Engineer: The target is bacterial UDP-N-acetylglucosamine 2-epimerase.

Target sequence: MLDAVLYNRKLAEERSRILEQLDLKPREFLLITLHRAENTDDPRRMRSIVAALNELSVPAVFPMHPRTRNRLKQMELSLSNPLVQVIEPVGYLDMLRLEANAKKILTDSGGVQKEAFFLQVPVITMRDETEWVETVEQGANRLTGADKTAILEAVERFEVDFTRISSVFGDGRAAERIVDHLMRDSEL

Starting minibinder: SERALQIVRNSFILFLQHFEEDYEEYMDDDDDYEEEFEKYLKIYLEDFEDILEAARELLEENQ

In silico complex, binder last:
């Protein structure tokens, strides 16, 4: 899986123009995804997350699913921060290009958490739990739930030294151990 | 080579998993997103063709 993610990252760099289209510079923006029902169907969680996003001090891009857009409208919540650029959902290669070039990723997606870990991008997970426990234990994934203060603190202060875990990605043997742990823990 | 084949296989698995996750979000029973899904599907089909072309080239380079 790691080798495939890295291969597809290279393909995305060759084929995607999303950074140029959005005038984004590598590692100078946040990527936001928010679409899991535990968040989008809970007005209290959504209100807290939106409040955090409205206080971001770093440029961000937010490919927003129609379902999330409609839920915000129903809850009368609005993203008022000009640093947060809301765009239409993007395809696989465009998303991978955004993930690989983000400074940090704010997400509630399980797939994005896994991809961020393989791409060596710090991920802030707006859920209370994750199936990717090893990524949290390695210090590459910070769980904040929907807590505004925790989200903003993680955006400002959560840093990952991937050189301390880079041996995991460098020789394939270390990546195999992590994948084996993740697959073993997901079995019942 | 075996390594090139494994990269190709895993790339399609990752693509399909990503598409399935997004498809479920578009086809929620409570919402009508058919027009937006059609636009998204066209983007995914283009990406699929790109991945297929790259996989073909990878296999040829590693023969």
């Amino acid at each position: 899986m790691l080798d495939a993610v890295l291969y597809n990252r290279k393909l995305a760099e060759e084929r995607s123009r999303i950074l140029e289209q959005l005038d984004l510079k590598p590692r100078e923006f946040l990527l936001i995804t928010l679409h899991r029902a535990e968040n989008t169907d809970d007005p209290r969680r959504m209100r807290s997350i939106v409040a955090a996003l409205n206080e971001l001090s770093v440029p961000a891009v937010f490919p927003m699913h129609p379902r999330t857009r409609n839920r915000l409208k129903q809850m009368e919540l609005s993203l008022s921060n000009p640093l947060v650029q809301v765009i239409e959902p993007v395809g696989y290669l465009d998303m991978l290009r955004l993930e690989a070039n983000a400074k940090k990723i704010l997400t509630d997606s399980g797939g994005v958490q896994k991809e961020a870990f393989f791409l060596q991008v710090p991920v802030i997970t707006m859920r209370d739990e994750t199936e990717w426990v090893e990524t949290v234990e390695q210090g590459a994934n910070r769980l904040t739930g929907a807590d505004k203060t925790a989200i903003l603190e993680a955006v400002e202060r959560f840093e990952v030294d991937f050189t301390r875990i880079s041996s995991v990605f460098g020789d394939g043997r270390a990546a195999e151990r992590i994948v084996d742990h993740l697959m073993r823990d997901s079995e019942l | 080579s075996e390594r090139a084949l494994q990269i190709v296989r895993n790339s399609f698995i990752l693509f399909l998993q990503h598409f399935e996750e997004d498809y479920e979000e578009y086809m929620d029973d409570d919402d009508d997103y058919e027009e937006e899904f059609e636009k998204y599907l066209k983007i995914y089909l283009e990406d699929f063709e790109d991945i297929l072309e790259a996989a073909r080239e990878l296999l040829e380079e590693n023969q």

Analyst: The structures and binding effects here may be plausible, but they are predicted, not measured.

Engineer: What does p.Glu53Ser, in the binder's second helix, do in the first round?

Analyst: Predicted binding is essentially unchanged. Glu53 only grazes target Arg15, and serine makes no lasting contact, so that charge seems to contribute little. The starting sequence remains the working design.

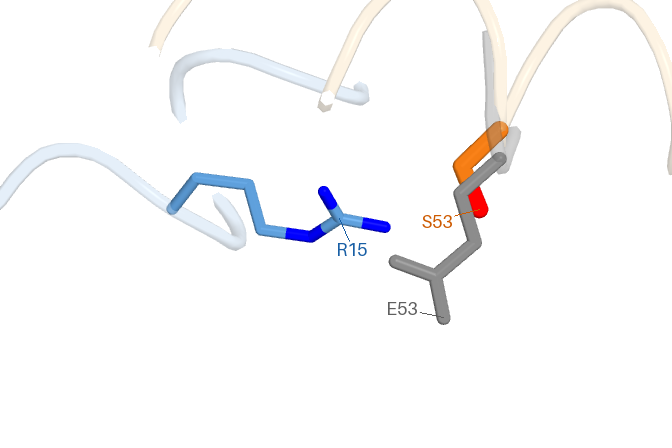
Close-up of p.Glu53Ser near target Arg15, with the old side chain gray, the new one orange and target residues blue. Each close-up shows one of several predicted models, with close polar atoms joined by dashes; the text goes by what most predictions agree on, which may be fewer bonds.

Engineer: What about p.Ala55Leu, further along that helix?

Analyst: The model finds it less likely to bind. Alanine sits just within reach of target Tyr7, while the leucine variant cannot be placed reliably. A larger side chain may be awkward here, so alanine stays.

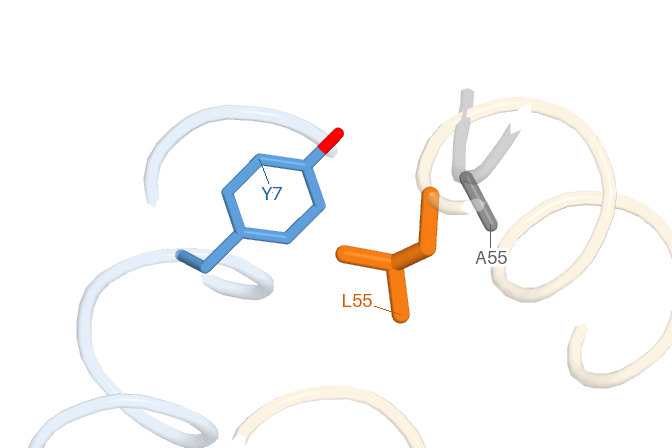
The p.Ala55Leu mutation beside target Tyr7.

Engineer: And p.Ile51Tyr, also in helix 2?

Analyst: Predicted binding is reduced. Ile51 rests against target Tyr92, and with tyrosine there is no dependable bound arrangement. A broad, rigid ring may fit less well than an aliphatic chain. The mutation is dropped.

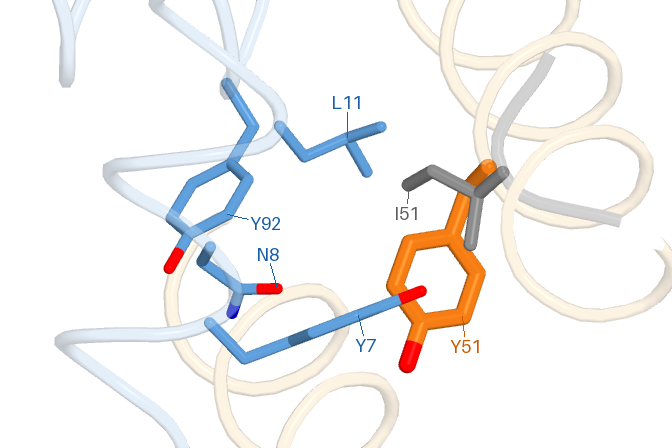
The p.Ile51Tyr mutation among target Tyr7, Asn8, Leu11 and Tyr92.

Engineer: How does p.Asn10Val fare in helix 1?

Analyst: It reduces predicted binding, so Asn10 stays. Asparagine lies against target Met1. Valine might seem a natural neighbor for methionine, but the variant's placement is uncertain, and the contacts offer no explanation.

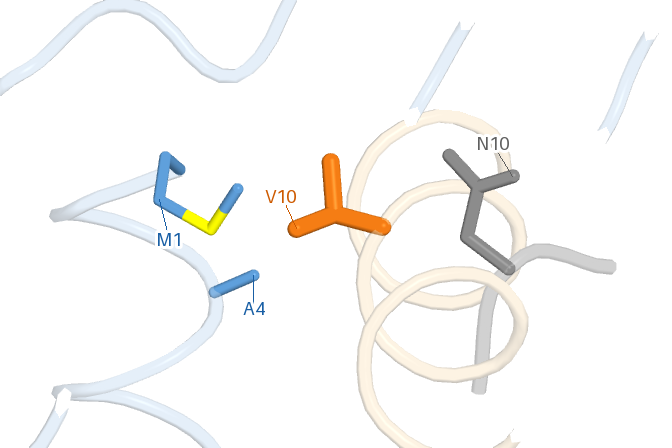
The p.Asn10Val mutation near target Met1 and Ala4.

Engineer: What happens with p.Tyr26Phe + p.Tyr33Phe + p.Leu58Gln, in helix 1, the loop and helix 2?

Analyst: That combination is less likely to bind, by the model, and is set aside. Binder Tyr26 touches target Pro66, binder Tyr33 touches target Pro66 and Arg67 and hydrogen-bonds to Asn70, and binder Leu58 meets target Tyr7. No convincing complex emerges afterward. Losing either hydroxyl or the hydrophobic leucine could be responsible.

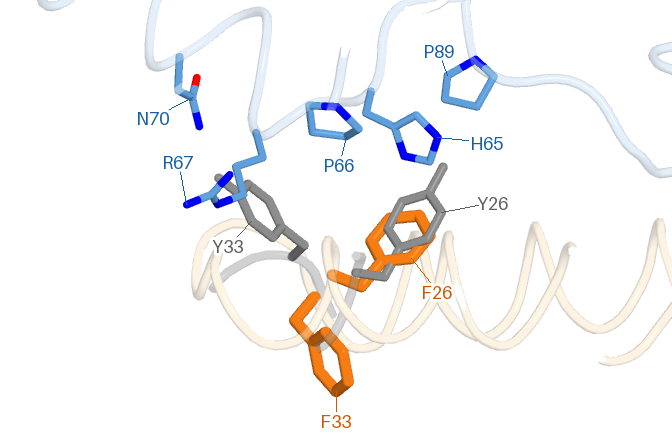
The p.Tyr26Phe + p.Tyr33Phe mutations, laid onto the earlier design's pose, near target His65, Pro66, Arg67 and Asn70.

Engineer: What does p.Tyr44Gln do in helix 2?

Analyst: Predicted binding is greatly improved, and this becomes the working design. Tyrosine lies against target Gly91 and Tyr92. Glutamine keeps the Gly91 contact and adds a hydrogen bond to the Tyr92 backbone, suggesting that a slim, flexible amide suits this stretch of main chain. Elsewhere, binder Ser11 gains a backbone hydrogen bond with target Asn8, binder Glu25 hydrogen-bonds to target His35, and binder Asp28 meets target Arg67, while binder Ile13 leaves target Met1.

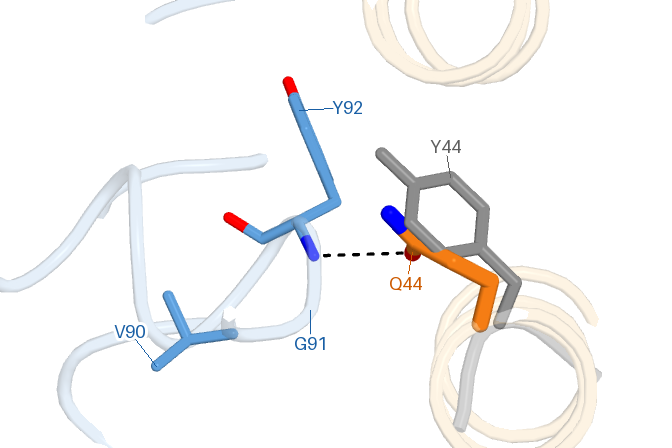
The p.Tyr44Gln mutation beside target Val90, Gly91 and Tyr92.

Engineer: And p.Ser11Ile in helix 1?

Analyst: Predicted binding stays about level. Serine touches target Tyr7 and hydrogen-bonds with Asn8. Isoleucine gives up that bonding but nestles against target Ala4, Tyr7 and Asn8, so the added packing may offset the loss. The working design keeps serine.

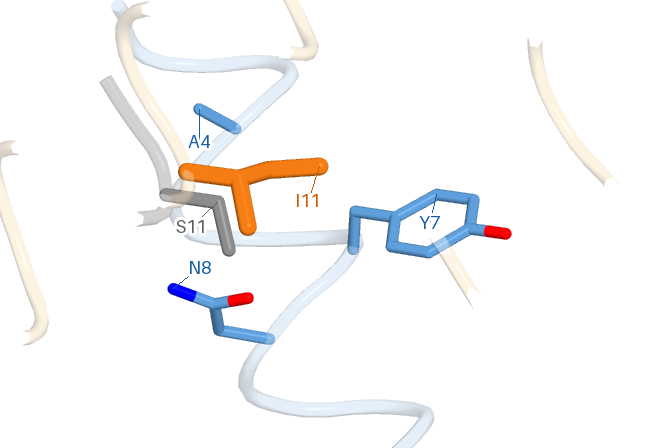
The p.Ser11Ile mutation with target Ala4, Tyr7 and Asn8.

Engineer: What about p.Phe15Leu, one helical turn along?

Analyst: By the model, it is far less likely to bind. Both side chains contact target Tyr92, so touching that ring is apparently not enough. Binder Leu14 loses target Ala4, binder Ser11 loses its backbone hydrogen bond with target Asn8, and binder His18 shifts from target Met95 to Gly111 and Glu115. Phe15 stays.

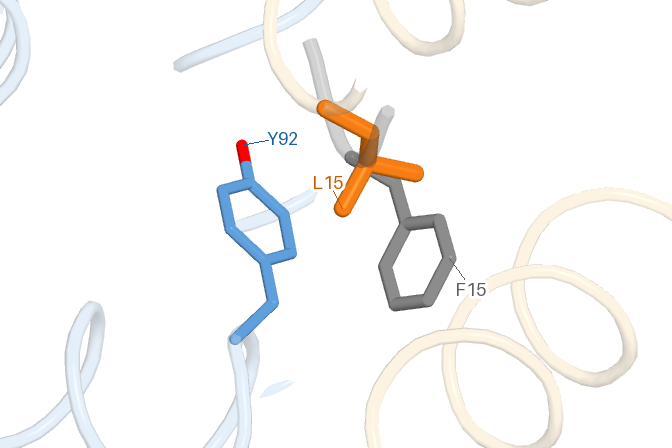
The p.Phe15Leu mutation beside target Tyr92.

Engineer: How does p.Phe15Ile compare with the working design?

Analyst: Predicted binding is again sharply reduced. Isoleucine still reaches target Tyr92, but the same Ala4 contact and Asn8 backbone bond disappear. Both variants suggest that phenylalanine's flat aromatic face seats helix 1 in a way smaller branched chains cannot, and it is retained.

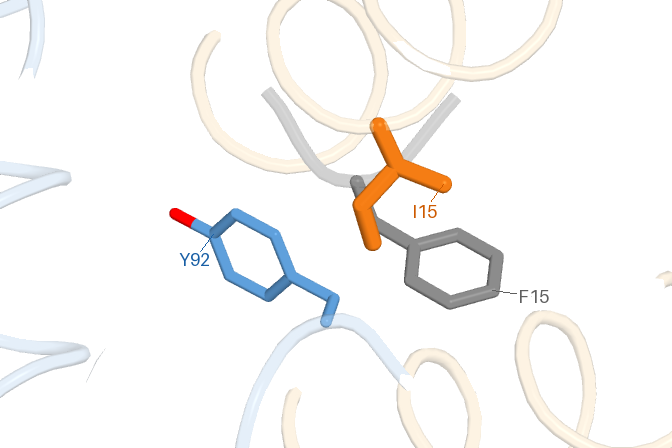
The p.Phe15Ile mutation beside target Tyr92.

Engineer: What comes of p.Leu14His + p.Gln44Asp + p.Asp50Tyr, spanning both helices?

Analyst: Predicted binding is reduced, and none is kept. Leu14 sits against target Ala4 and Val5, whereas histidine touches target Met1 and Val5 and hydrogen-bonds to Tyr92 and Glu115. Binder Asp44 keeps the bond to the target's Tyr92 backbone but loses Gly91. Binder Tyr50 trades a salt bridge with target Arg15 for packing against Leu11 and Arg15 and a hydrogen bond to target Glu14. The new bonds may not repay the cost of burying polar groups, though no single mutation can be blamed.

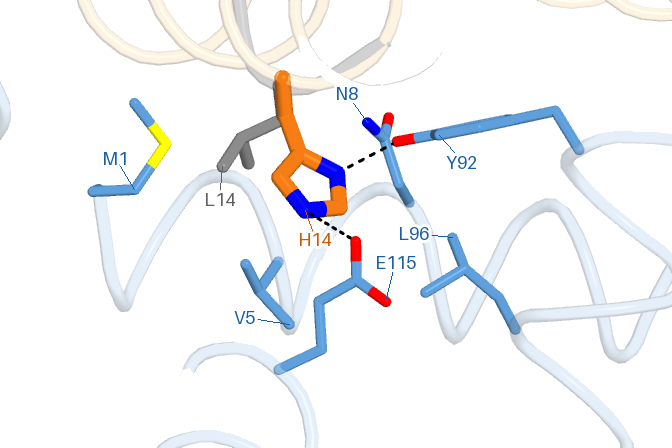
The p.Leu14His mutation, with the old binder laid onto the new pose, near target Met1, Val5, Tyr92 and Glu115.

Engineer: And p.Ile51Met in helix 2?

Analyst: This one is more likely to bind, by the model, and joins the working design. Both residues contact target Leu11 and Tyr92, so the partners alone do not explain the gain. Flexible, unbranched methionine may conform to them better than isoleucine or the tyrosine tried earlier.

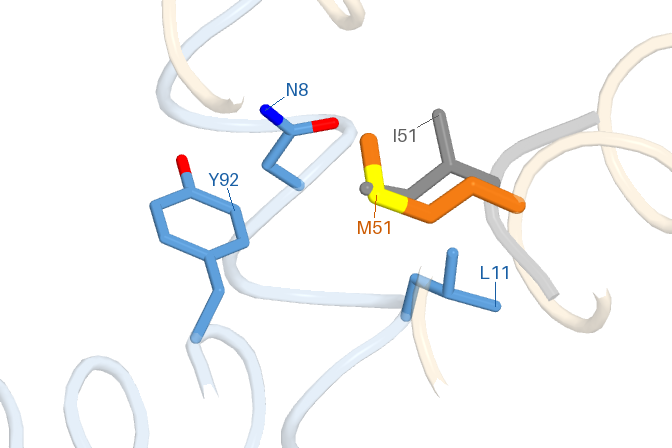
The p.Ile51Met mutation among target Asn8, Leu11 and Tyr92.

Engineer: What does p.Ala55Met do, a turn further on?

Analyst: It reduces predicted binding. Methionine makes fuller contact with target Tyr7 than alanine does, but binder Ser11 loses that ring, and binder Tyr26 loses a hydrogen bond to target His65. Together with the leucine result, this suggests that position 55 is best left small. Alanine stays.

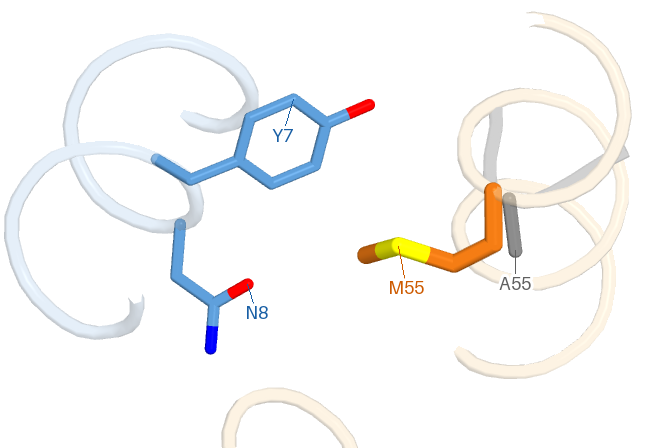
The p.Ala55Met mutation near target Tyr7 and Asn8.

Engineer: How about p.Ser11Gln + p.Gln44Asp + p.Asp47Gln, across both helices?

Analyst: Predicted binding is greatly reduced, and the working design stands. Binder Ser11 hydrogen-bonds with target Asn8, binder Gln44 with the backbone of target Tyr92, and binder Asp47 with the backbone of target Tyr92 and Leu93. The variant has no trustworthy placement. Altered lengths and charges plausibly disrupt these bonds, but the effects cannot be separated.

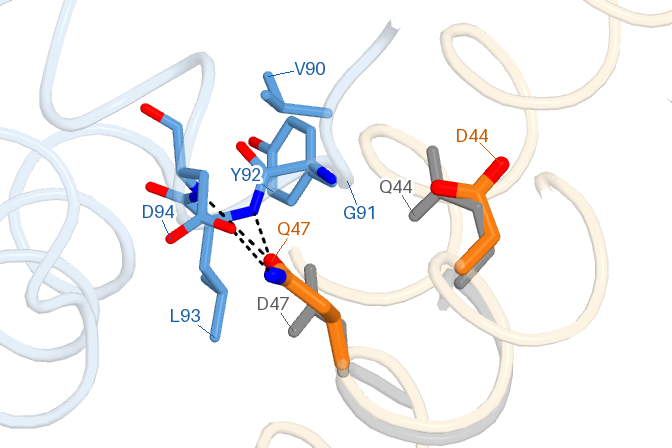
The p.Gln44Asp + p.Asp47Gln mutations along target Val90 through Asp94.

Engineer: And p.Leu14Asp + p.Gln17Ser + p.Ala54Val, the first two in helix 1 and the other in helix 2?

Analyst: The model makes that variant much less likely to bind, so it is discarded. Leu14 nestles among target Met1, Ala4, Val5 and Met183, while aspartate only brushes its neighbors. Binder Ser17 lacks glutamine's hydrogen bond to target Lys114. Binder Val54 still touches target Leu11 but loses a backbone hydrogen bond with Tyr7. A charge in a hydrophobic patch is a plausible cause, though this round does not isolate it.

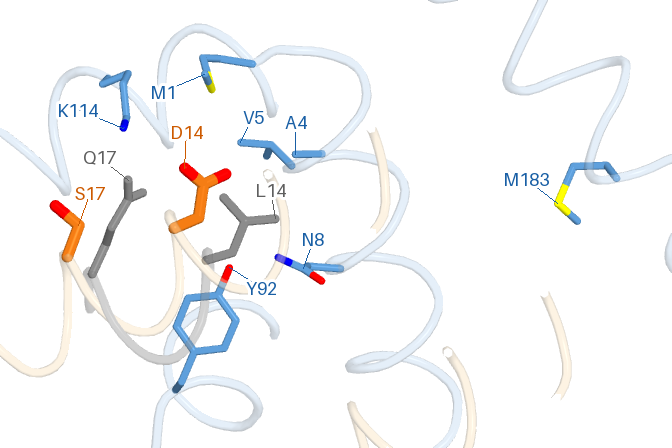
The p.Leu14Asp + p.Gln17Ser mutations near target Met1, Ala4, Val5, Lys114 and Met183.

Engineer: What about p.Tyr26Val, toward the end of helix 1?

Analyst: Predicted binding is reduced. Tyrosine lies against target His65 and Pro66 and hydrogen-bonds to His65, which valine scarcely reaches. Binder Glu21 also loses its contact with target His35, and binder Glu25 its hydrogen bond there. Valine is probably too short, and it is not carried forward.

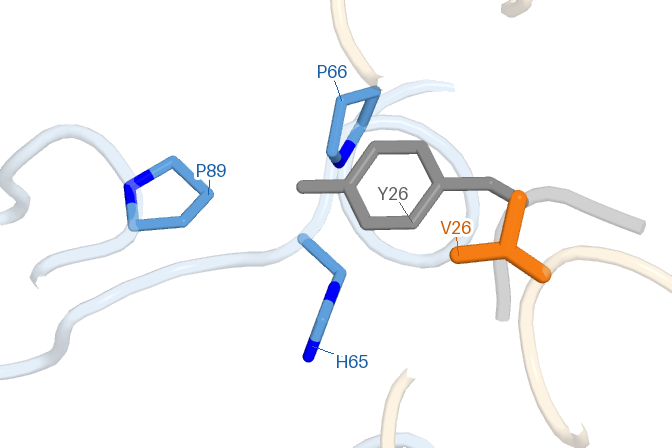
The p.Tyr26Val mutation near target His65, Pro66 and Pro89.

Engineer: What happens with p.Glu25Val + p.Tyr26Trp + p.Asp50Ile, two neighbors in helix 1 and a site in helix 2?

Analyst: Predicted binding is improved, and all three enter the working design. Val25 keeps glutamate's packing against target His35 and His65, without the hydrogen bond. Binder Trp26 also gives up a hydrogen bond, but covers target Pro89 as well as His65 and Pro66. Binder Ile50 replaces the salt bridge to target Arg15 with packing against Leu11, Arg15 and Leu93. Broader nonpolar contact may outweigh the lost polar bonds, including one from binder Asp22 to target His65, but the credit belongs to the set.

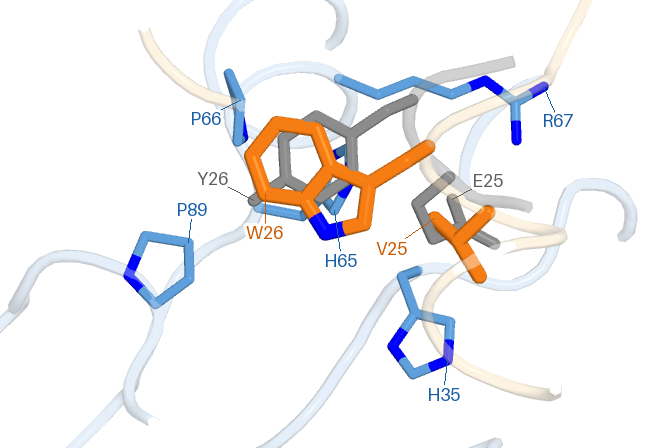
The p.Glu25Val + p.Tyr26Trp mutations with target His35, His65, Pro66, Arg67 and Pro89.

Engineer: And p.Tyr40Trp in helix 2?

Analyst: Predicted binding is about the same, so Tyr40 stays. Either ring only skims target Pro89 and Val90. Binder Lys39 gains a salt bridge with target Glu88, but binder Gln44 loses target Gly91 and Tyr92, and binder Met51 loses target Leu11. These shifts may cancel.

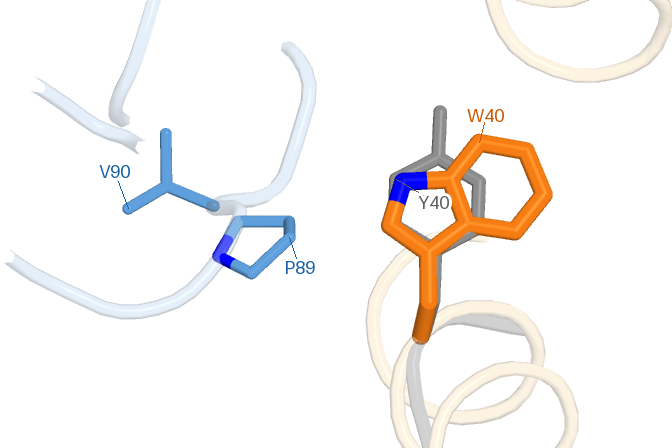
The p.Tyr40Trp mutation near target Pro89 and Val90.

Engineer: Which design is best overall?

Analyst: The one carrying p.Glu25Val + p.Tyr26Trp + p.Tyr44Gln + p.Asp50Ile + p.Ile51Met, whose predicted binding is greatly improved over the start.

Final sequence: SERALQIVRNSFILFLQHFEEDYEVWMDDDDDYEEEFEKYLKIQLEDFEIMLEAARELLEENQ

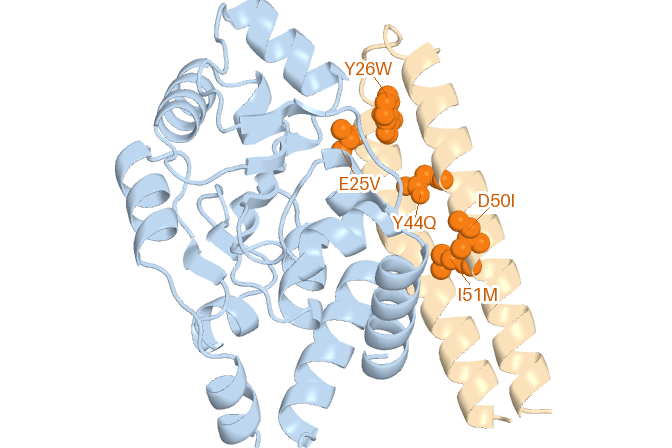
The whole final complex, with the target pale blue, the binder pale orange and side chains that differ from the start as orange spheres.

Engineer: What does this target want from a binder?

Analyst: The predictions favor surrounding target Tyr92, with the binder's aromatic Phe15 and flexible Met51 against it and the binder's Gln44 and Asp47 hydrogen-bonding to its backbone. They also favor a small residue at binder position 55 and asparagine over valine at 10. On the less direct evidence of combined mutations, they prefer hydrophobic Leu14 against the target's N-terminal patch, Ile50 by target Leu11 and Leu93, and Val25 with a large aromatic at 26 around target His65 and Pro66. Binder positions 11, 40 and 53 tolerate the single changes tried.

The changes to avoid, by the model, are branched aliphatic residues at binder position 15, valine at 26, tyrosine at 51, bulk at 55 and probably polar or charged residues at 14.